# An antibody Fv against a BlaI/MecI/CopY family regulator

The starting design was an antibody Fv whose heavy chain (HC) and light chain (LC) sat across two helices, and the loop between them, of a BlaI/MecI/CopY family transcriptional regulator from Eubacteriales. Nothing here was measured: all structures and outcomes are computed predictions.

Target sequence: MVDTNLGAVEARFADIIWQNEPIHSRELAKICGEELNWKRPTAYNVLRKLCEKGIFQNNQGIVSSRISRQDFYGMQGEQFVEEAFEGSLPAFVAAFTARKKLTDGEIRELMGIIQREEGKSARERADMARKEGR

Starting Fv: VH: DVKLVESGGGLVKLGGSLKLSCAASGFDFDYSVMSWVRQTPEKRLELVATIFYNGQVDYHPDTMKGRFTISRDNAKNTLYLQMSSLKSEDTALYYCARIELSLSRAMDYWGQGTTLTVSS VL: DVVMTQTPLSLPVSLGDPASISCRSSQSLFYYYSSNNLHWYLQKPGQSPKLLIYKASKRASGVPDKFSGSGSGTDFTLKISRVEAEDQGVYFCSQTLQRPYTFGGGTKLEIK

Structure prediction before any mutation:
Amino acid sequence: MVDTNLGAVEARFADIIWQNEPIHSRELAKICGEELNWKRPTAYNVLRKLCEKGIFQNNQGIVSSRISRQDFYGMQGEQFVEEAFEGSLPAFVAAFTARKKLTDGEIRELMGIIQREEGKSARERADMARKEGR
Amino acid sequence: DVKLVESGGGLVKLGGSLKLSCAASGFDFDYSVMSWVRQTPEKRLELVATIFYNGQVDYHPDTMKGRFTISRDNAKNTLYLQMSSLKSEDTALYYCARIELSLSRAMDYWGQGTTLTVSS
Amino acid sequence: DVVMTQTPLSLPVSLGDPASISCRSSQSLFYYYSSNNLHWYLQKPGQSPKLLIYKASKRASGVPDKFSGSGSGTDFTLKISRVEAEDQGVYFCSQTLQRPYTFGGGTKLEIK
């Protein structure tokens, strides 16, 4: 099971991996020393923790992601909407736009995203109906 | 001192094949990310391929991965580029370069290059 | 792919004058806590490219402080405070945010 909770420091570390993967743990620790001012034991301990959370994997010293950055934060966003807005994405968007005005360009981009998702949903419903299954 | 020396370039007919080599010294080649970059006659630079120390490869763009193969021999400290089905647009000066992760993946060392000319 | 656009393509400059080269990316090169994944190279006549500036503004080892880089997001500038004959060559910008990594088209700097 993937744990999507990251502290701010862990999020910085995770981004180093997502940017540089596949990366040897020794090189990862070197970068963490230079960018985060971490000692090697700290880098290894945080790496082990994030591997236990199911975000990354360490295969004989080679570190790579199990979940992309986009999917990780998408899952975190889904969880936030579920908990704070009872799973209603429209309710979240309404609350967000009540505080910030969308530009015409953002509106067009969002409409395009919605249209693509409408097409995907229609295909998924057709596929499920053919399978007659739950 | 870091030293990268390319070899194997030459004149090749359309549709031909050629293998480039890059001999590396002065650094721990096993812990390196290596790349081939080419410079066209118009002086444009293009990343051809990158190979990580675990053998994972990235090609640019997908059309190159069908024709070009990057590989490495860590025991010999040597990077290779096998090229096939050569086209006139492959005419270029081919460099090997080291990608340095701690410099945000800048290419901190380049060889002198080896020239490939594809004749029609 | 991220497209890197350099201007000008050709930059004739008088000896001792300052020079400025622009590089624009088709998408932001900012990565959250890092400023930028933008680098500059100089290819002197008859030589291979050499790293000049990395992370938009940091000078590579041995690079004189007359070279300075600035910018963020999509717009970046390389400045040379006082051009000398040994600064002649082609300057390239490069992004390493998104694979495949890409280069600008180059700016040829010449003493006129």

Numbering runs sequentially along each chain. Binder residues carry HC or LC, and the rest belong to the target.

CDR-H1 lay against His24 and Arg26, while CDR-H2 covered Pro22, Ile23, His24 and Ile62. CDR-H3 reached Gln19, Asn20, Ile23 and Lys30. The tyrosines of CDR-L1 met Arg12, Asp15, Gln19 and Arg69, and LC Lys55 formed a salt bridge with Glu35. Each round mutated the template, meaning the best design up to that point.

## The heavy-chain loops and the Pro22 to Lys30 stretch

In round 1, the HC Leu101→Pro variant gained predicted affinity and became the template. The leucine had packed against Asn20 and Ile23, whereas proline only grazed those two and Ile31. Next door, HC Ser102 came to rest on Lys30, and HC Arg105 lost its hydrogen bond to Gln19. Since proline restricts the backbone, the benefit may have come from the shape it gave CDR-H3.

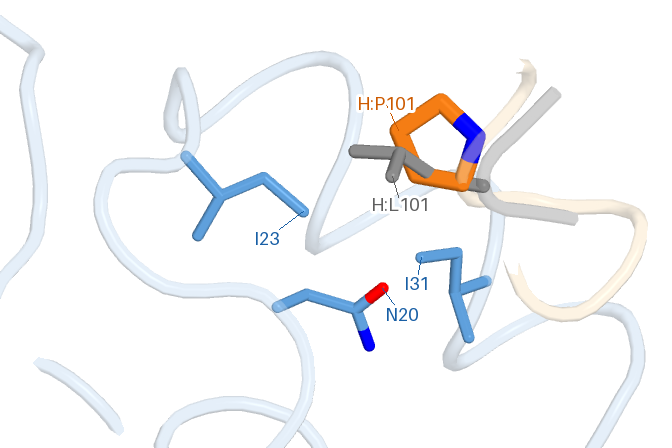
HC Leu101→Pro beside Asn20, Ile23 and Ile31, with the old side chain gray, the new one orange and target residues blue. The close-ups each come from a single predicted structure, whose polar contacts are dashed; the description keeps to bonds found in a majority of the models.

Round 2 tried HC Tyr53→Met, which seemed inconsequential for predicted binding and was not kept. Tyrosine had covered Pro22, Ile23 and His24; methionine held the first two and traded His24 for Ile62. This largely nonpolar patch apparently accepted a flexible chain as readily as a ring.

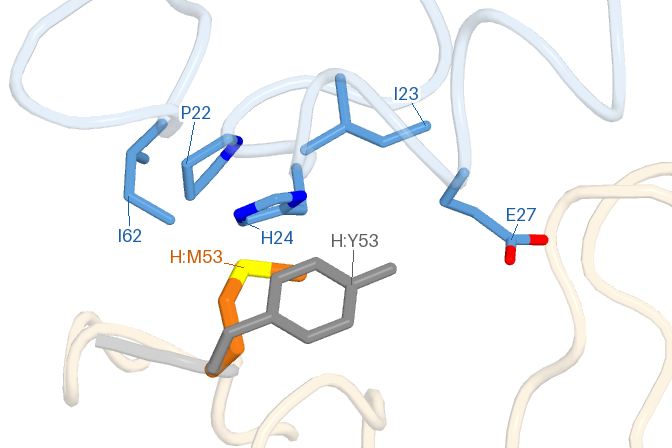
HC Tyr53→Met among Pro22, Ile23, His24 and Ile62.

Round 3 combined HC Asp28→Glu, HC Tyr31→Met, HC Tyr53→Met and LC Tyr32→Phe. Predicted affinity improved, and all four were carried forward. HC Asp28 had made no steady contact, but glutamate, one carbon longer, reached Arg26 for a salt bridge. HC Met31 lay on His24 as the tyrosine had, and HC Met53 touched only Pro22. LC residue 32 moved from Arg69 to Asp15, and HC Arg105 regained its bond to Gln19. The salt bridge is a tempting explanation, but only HC Tyr53→Met had been tested alone, so no single mutation can take the credit.

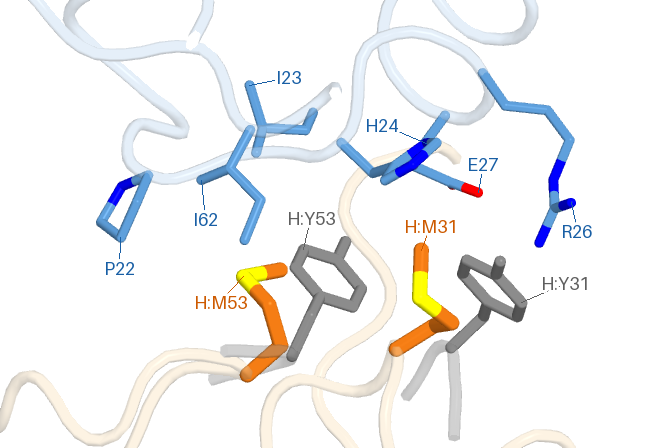
HC Tyr53→Met and HC Tyr31→Met, with Pro22, Ile23, His24, Arg26 and Ile62.

## The Gln19 helix and the Pro22 loop

In round 4, LC Leu97→Val was set against the template, and its predicted binding was indistinguishable, so it was left out. Both side chains merely brushed Gln19. The hydrogen bonds from HC Arg105 to Gln19 and from LC Tyr31 to Asp15 disappeared at no evident cost, suggesting that neither carried much weight.

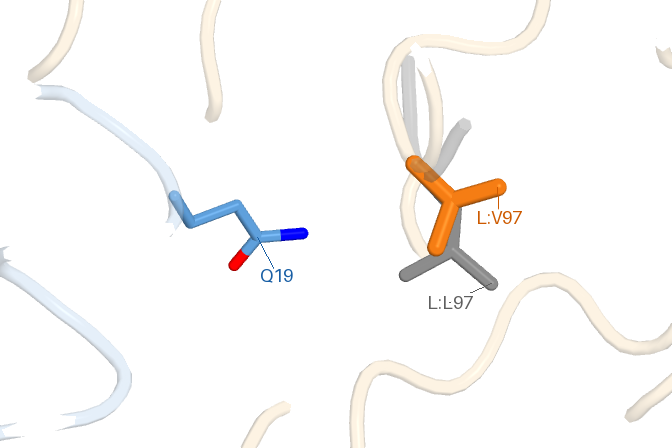
LC Leu97→Val next to Gln19.

In round 5, HC Phe52→Gly was a large step backward in predicted binding and was dropped. The phenylalanine had packed on Pro22, a favorable pairing of an aromatic face with a proline ring. The variant could not be placed reliably on the target, so its contacts are unknown. Glycine probably both emptied that site and loosened CDR-H2.

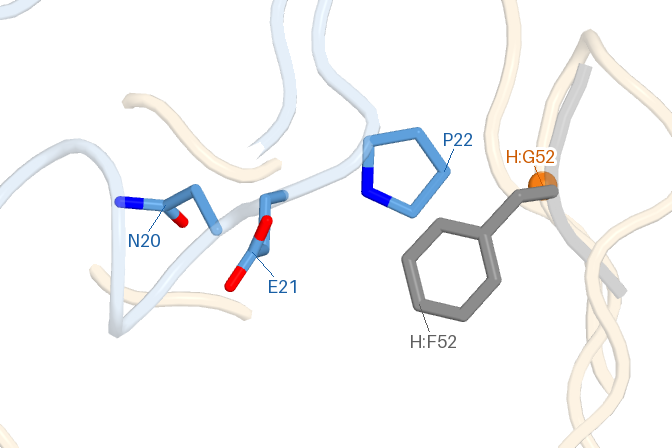
HC Phe52→Gly near Asn20, Glu21 and Pro22, with the variant laid onto the template's pose.

The round 6 variant, with HC Phe52→Trp, HC Pro101→Ile and LC Tyr101→Pro, lost a great deal of predicted affinity and was discarded. In the template, HC Phe52 had rested on Pro22 and HC Pro101 on Glu27, while LC Tyr101 had grazed Gln19. Again no trustworthy binding arrangement emerged. An oversized ring, a freer CDR-H3 or a distorted CDR-L3 could each have been responsible.

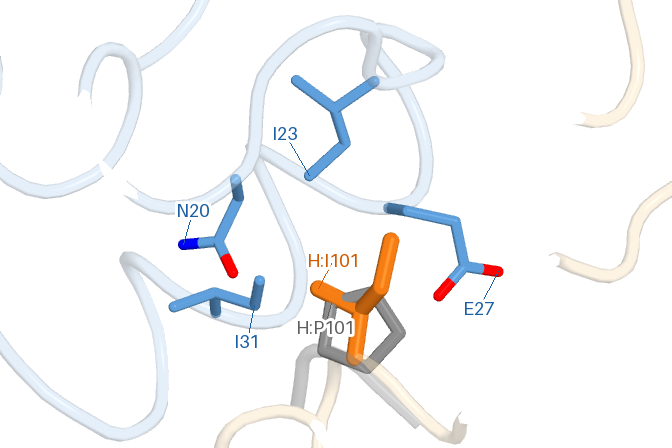
HC Pro101→Ile with Asn20, Ile23, Glu27 and Ile31.

## The light-chain loops and neighboring heavy-chain positions

Round 7 introduced LC Ser35→Pro, which appeared to make no difference to predicted binding and was not adopted. Serine had only skimmed Glu35, and proline made no lasting contact. LC Tyr31 picked up Arg69, while HC Arg105 again let go of its bond to Gln19. The position seemed peripheral enough to tolerate a rigid residue.

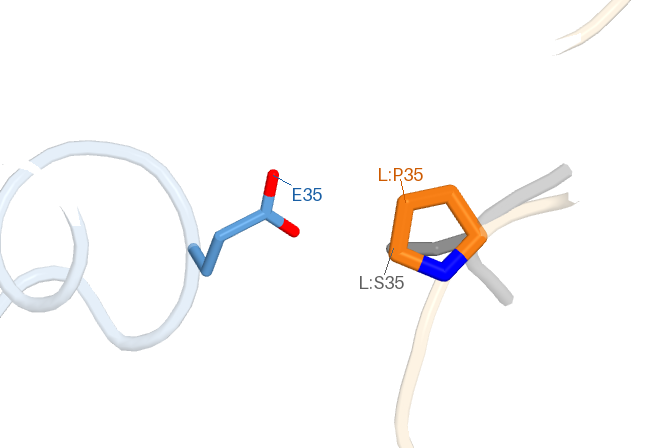
LC Ser35→Pro near Glu35.

Round 8 brought together LC Phe30→Lys, LC Tyr31→Gly and LC Leu97→Val. Predicted affinity improved, making this the new template. LC residue 30 had no steady target contact before or after. LC Tyr31 had hydrogen bonded to Asp15 and packed on Asp15 and Gln19, whereas glycine scarcely reached Gln19. However, LC Phe32 now packed on Trp18 and Gln19, and both it and LC Val97 made backbone hydrogen bonds to Gln19. The HC Arg105 bond to that residue was lost.

Removing a bulky ring may have let CDR-L1 settle closer to the helix. The valine had been neutral alone, which points to the CDR-L1 mutations or to the combination.

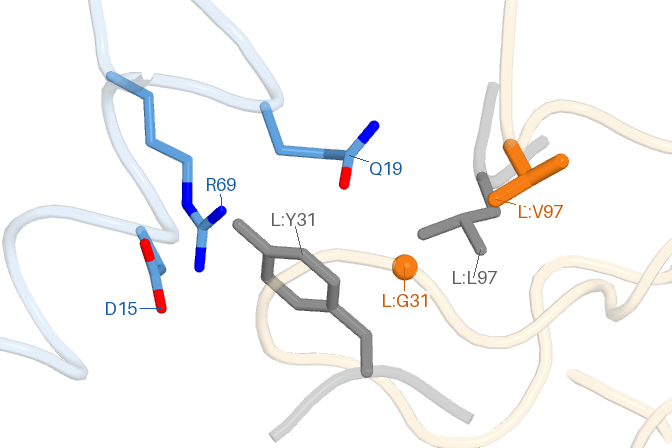
LC Tyr31→Gly and LC Leu97→Val, with Asp15, Gln19 and Arg69.

In round 9, HC Ser104→Gly was compared with this template, came out inferior in predicted binding and was rejected. Neither residue held a contact with the target, yet LC Phe32 lost its backbone hydrogen bond to Gln19. The cause is unclear, though a more flexible CDR-H3 might have supported the light-chain loop less well.

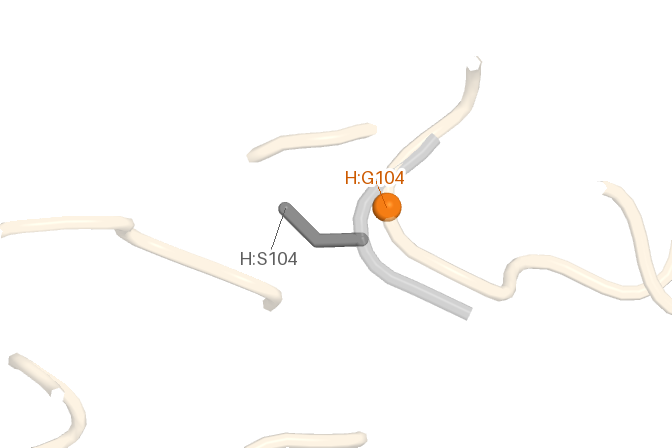
HC Ser104→Gly, with no target residue close enough to be drawn.

Round 10 combined HC Gln56→Arg, HC Leu103→Ile and LC Tyr33→Gly, a major step backward in predicted binding, and none was kept. HC residue 56 stayed on Pro22, and HC residue 103 stayed off the target. LC Tyr33, however, had lain between the helices against Asp15, Ile16, Gln19, Ile31 and Glu35, with a hydrogen bond to Asn20. Glycine retained none of this. LC Phe32 also lost Trp18 and its backbone bond to Gln19, and HC Ser102 lost a backbone bond to Glu27. Removing the tyrosine is the likeliest cause, though it was not tested separately.

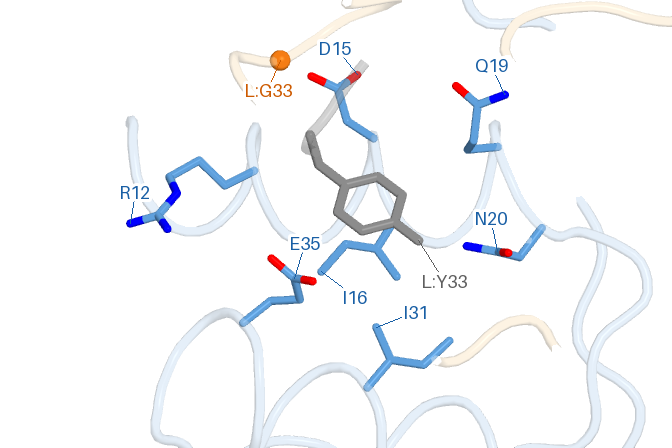
LC Tyr33→Gly among Asp15, Ile16, Gln19, Asn20, Ile31 and Glu35.

## CDR-H3 at Glu27 and CDR-H2 at Pro22

In round 11, the HC Glu100→Ala variant kept its predicted affinity, and the template stood. The glutamate had been close to the like charge of Glu27, while alanine made no steady contact. Removing that repulsion might have been expected to help, but it was perhaps weak, or offset by nearby Lys30.

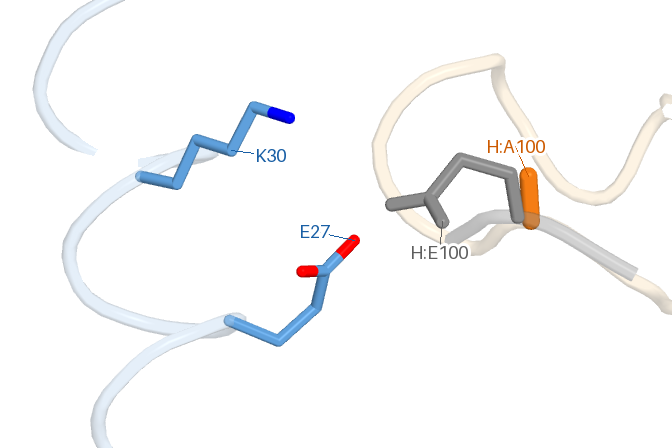
HC Glu100→Ala near Glu27 and Lys30.

Round 12 tested HC Asn54→Ile, which seemed unfavorable to predicted binding and was dropped. Asparagine had packed on Pro22, and isoleucine leaned on Ile62 instead. The new hydrophobic pairing apparently did not make up for what was lost.

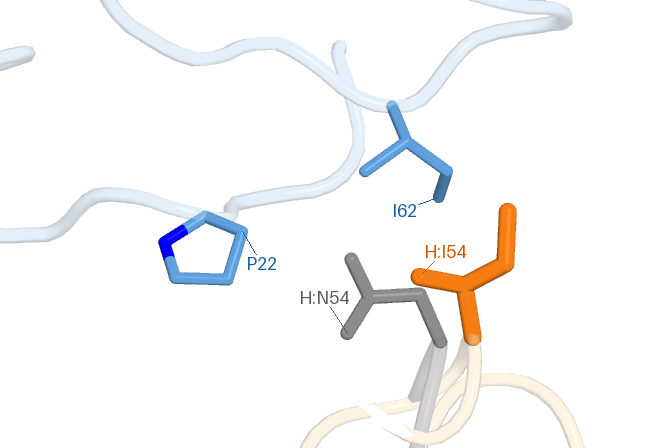
HC Asn54→Ile with Pro22 and Ile62.

Round 13 applied HC Asn54→Trp, HC Pro101→Lys and HC Arg105→Leu. Predicted affinity was severely compromised, and the set was discarded. The original residues had respectively packed on Pro22, packed on Glu27, and lain against Gln19 while hydrogen bonding to Asn20. With no dependable model of the variant's complex, the loss cannot be divided among the added bulk, the missing proline and the missing polar group.

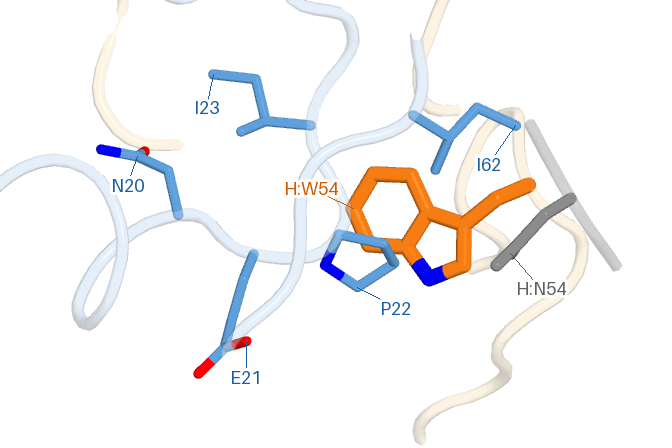
HC Asn54→Trp near Asn20, Glu21, Pro22, Ile23 and Ile62, with the variant laid onto the template's pose.

In round 14, HC Asn54→Val proved inferior to the template in predicted binding and was rejected. Like isoleucine, valine exchanged Pro22 for Ile62, so a smaller side chain did not solve the problem. Both are nonpolar and β-branched, and may fit this loop's turn less well than asparagine.

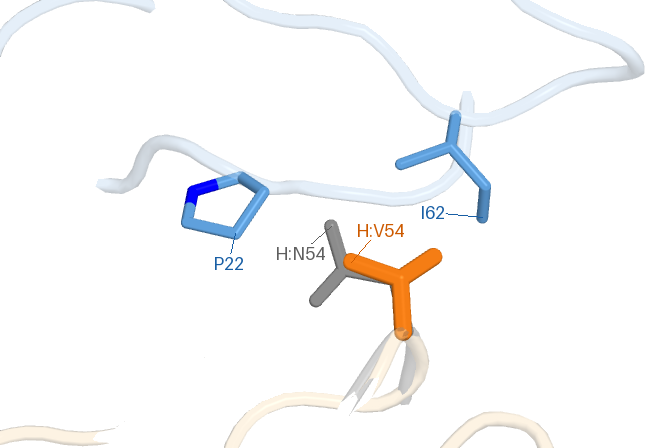
HC Asn54→Val with Pro22 and Ile62.

## The whole interface

The best design was the round 8 template. It carried HC Asp28→Glu, Tyr31→Met, Tyr53→Met and Leu101→Pro, plus LC Phe30→Lys, Tyr31→Gly, Tyr32→Phe and Leu97→Val. Its predicted binding was far better than the starting design's, although confidence in the modelled interface was only moderate.

Resulting Fv: VH: DVKLVESGGGLVKLGGSLKLSCAASGFEFDMSVMSWVRQTPEKRLELVATIFMNGQVDYHPDTMKGRFTISRDNAKNTLYLQMSSLKSEDTALYYCARIEPSLSRAMDYWGQGTTLTVSS VL: DVVMTQTPLSLPVSLGDPASISCRSSQSLKGFYSSNNLHWYLQKPGQSPKLLIYKASKRASGVPDKFSGSGSGTDFTLKISRVEAEDQGVYFCSQTVQRPYTFGGGTKLEIK

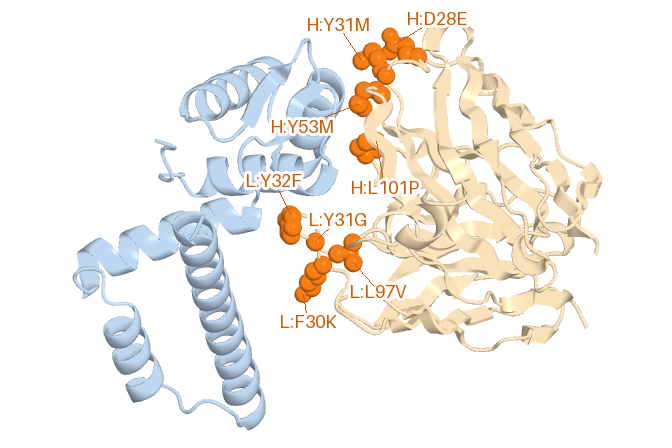
The whole final complex, with the target pale blue, the binder pale orange and side chains that differ from the start as orange spheres.

The predictions favored aromatic side chains at two sites: HC Phe52 on Pro22, and LC Phe32 and Tyr33 around Gln19, with the tyrosine bridging the helices and bonding to Asn20. They also favored proline at HC 101, serine at HC 104 and asparagine at HC 54, while HC 53 accepted tyrosine or methionine. Glycine at LC 31 and an HC Glu28 salt bridge to Arg26 belonged to favored combinations, but were not tested alone.

The changes to avoid, by these predictions, were glycine at HC 52, HC 104 and probably LC 33, and β-branched hydrophobic residues at HC 54. Removing the negative charge beside Glu27 brought no predicted gain.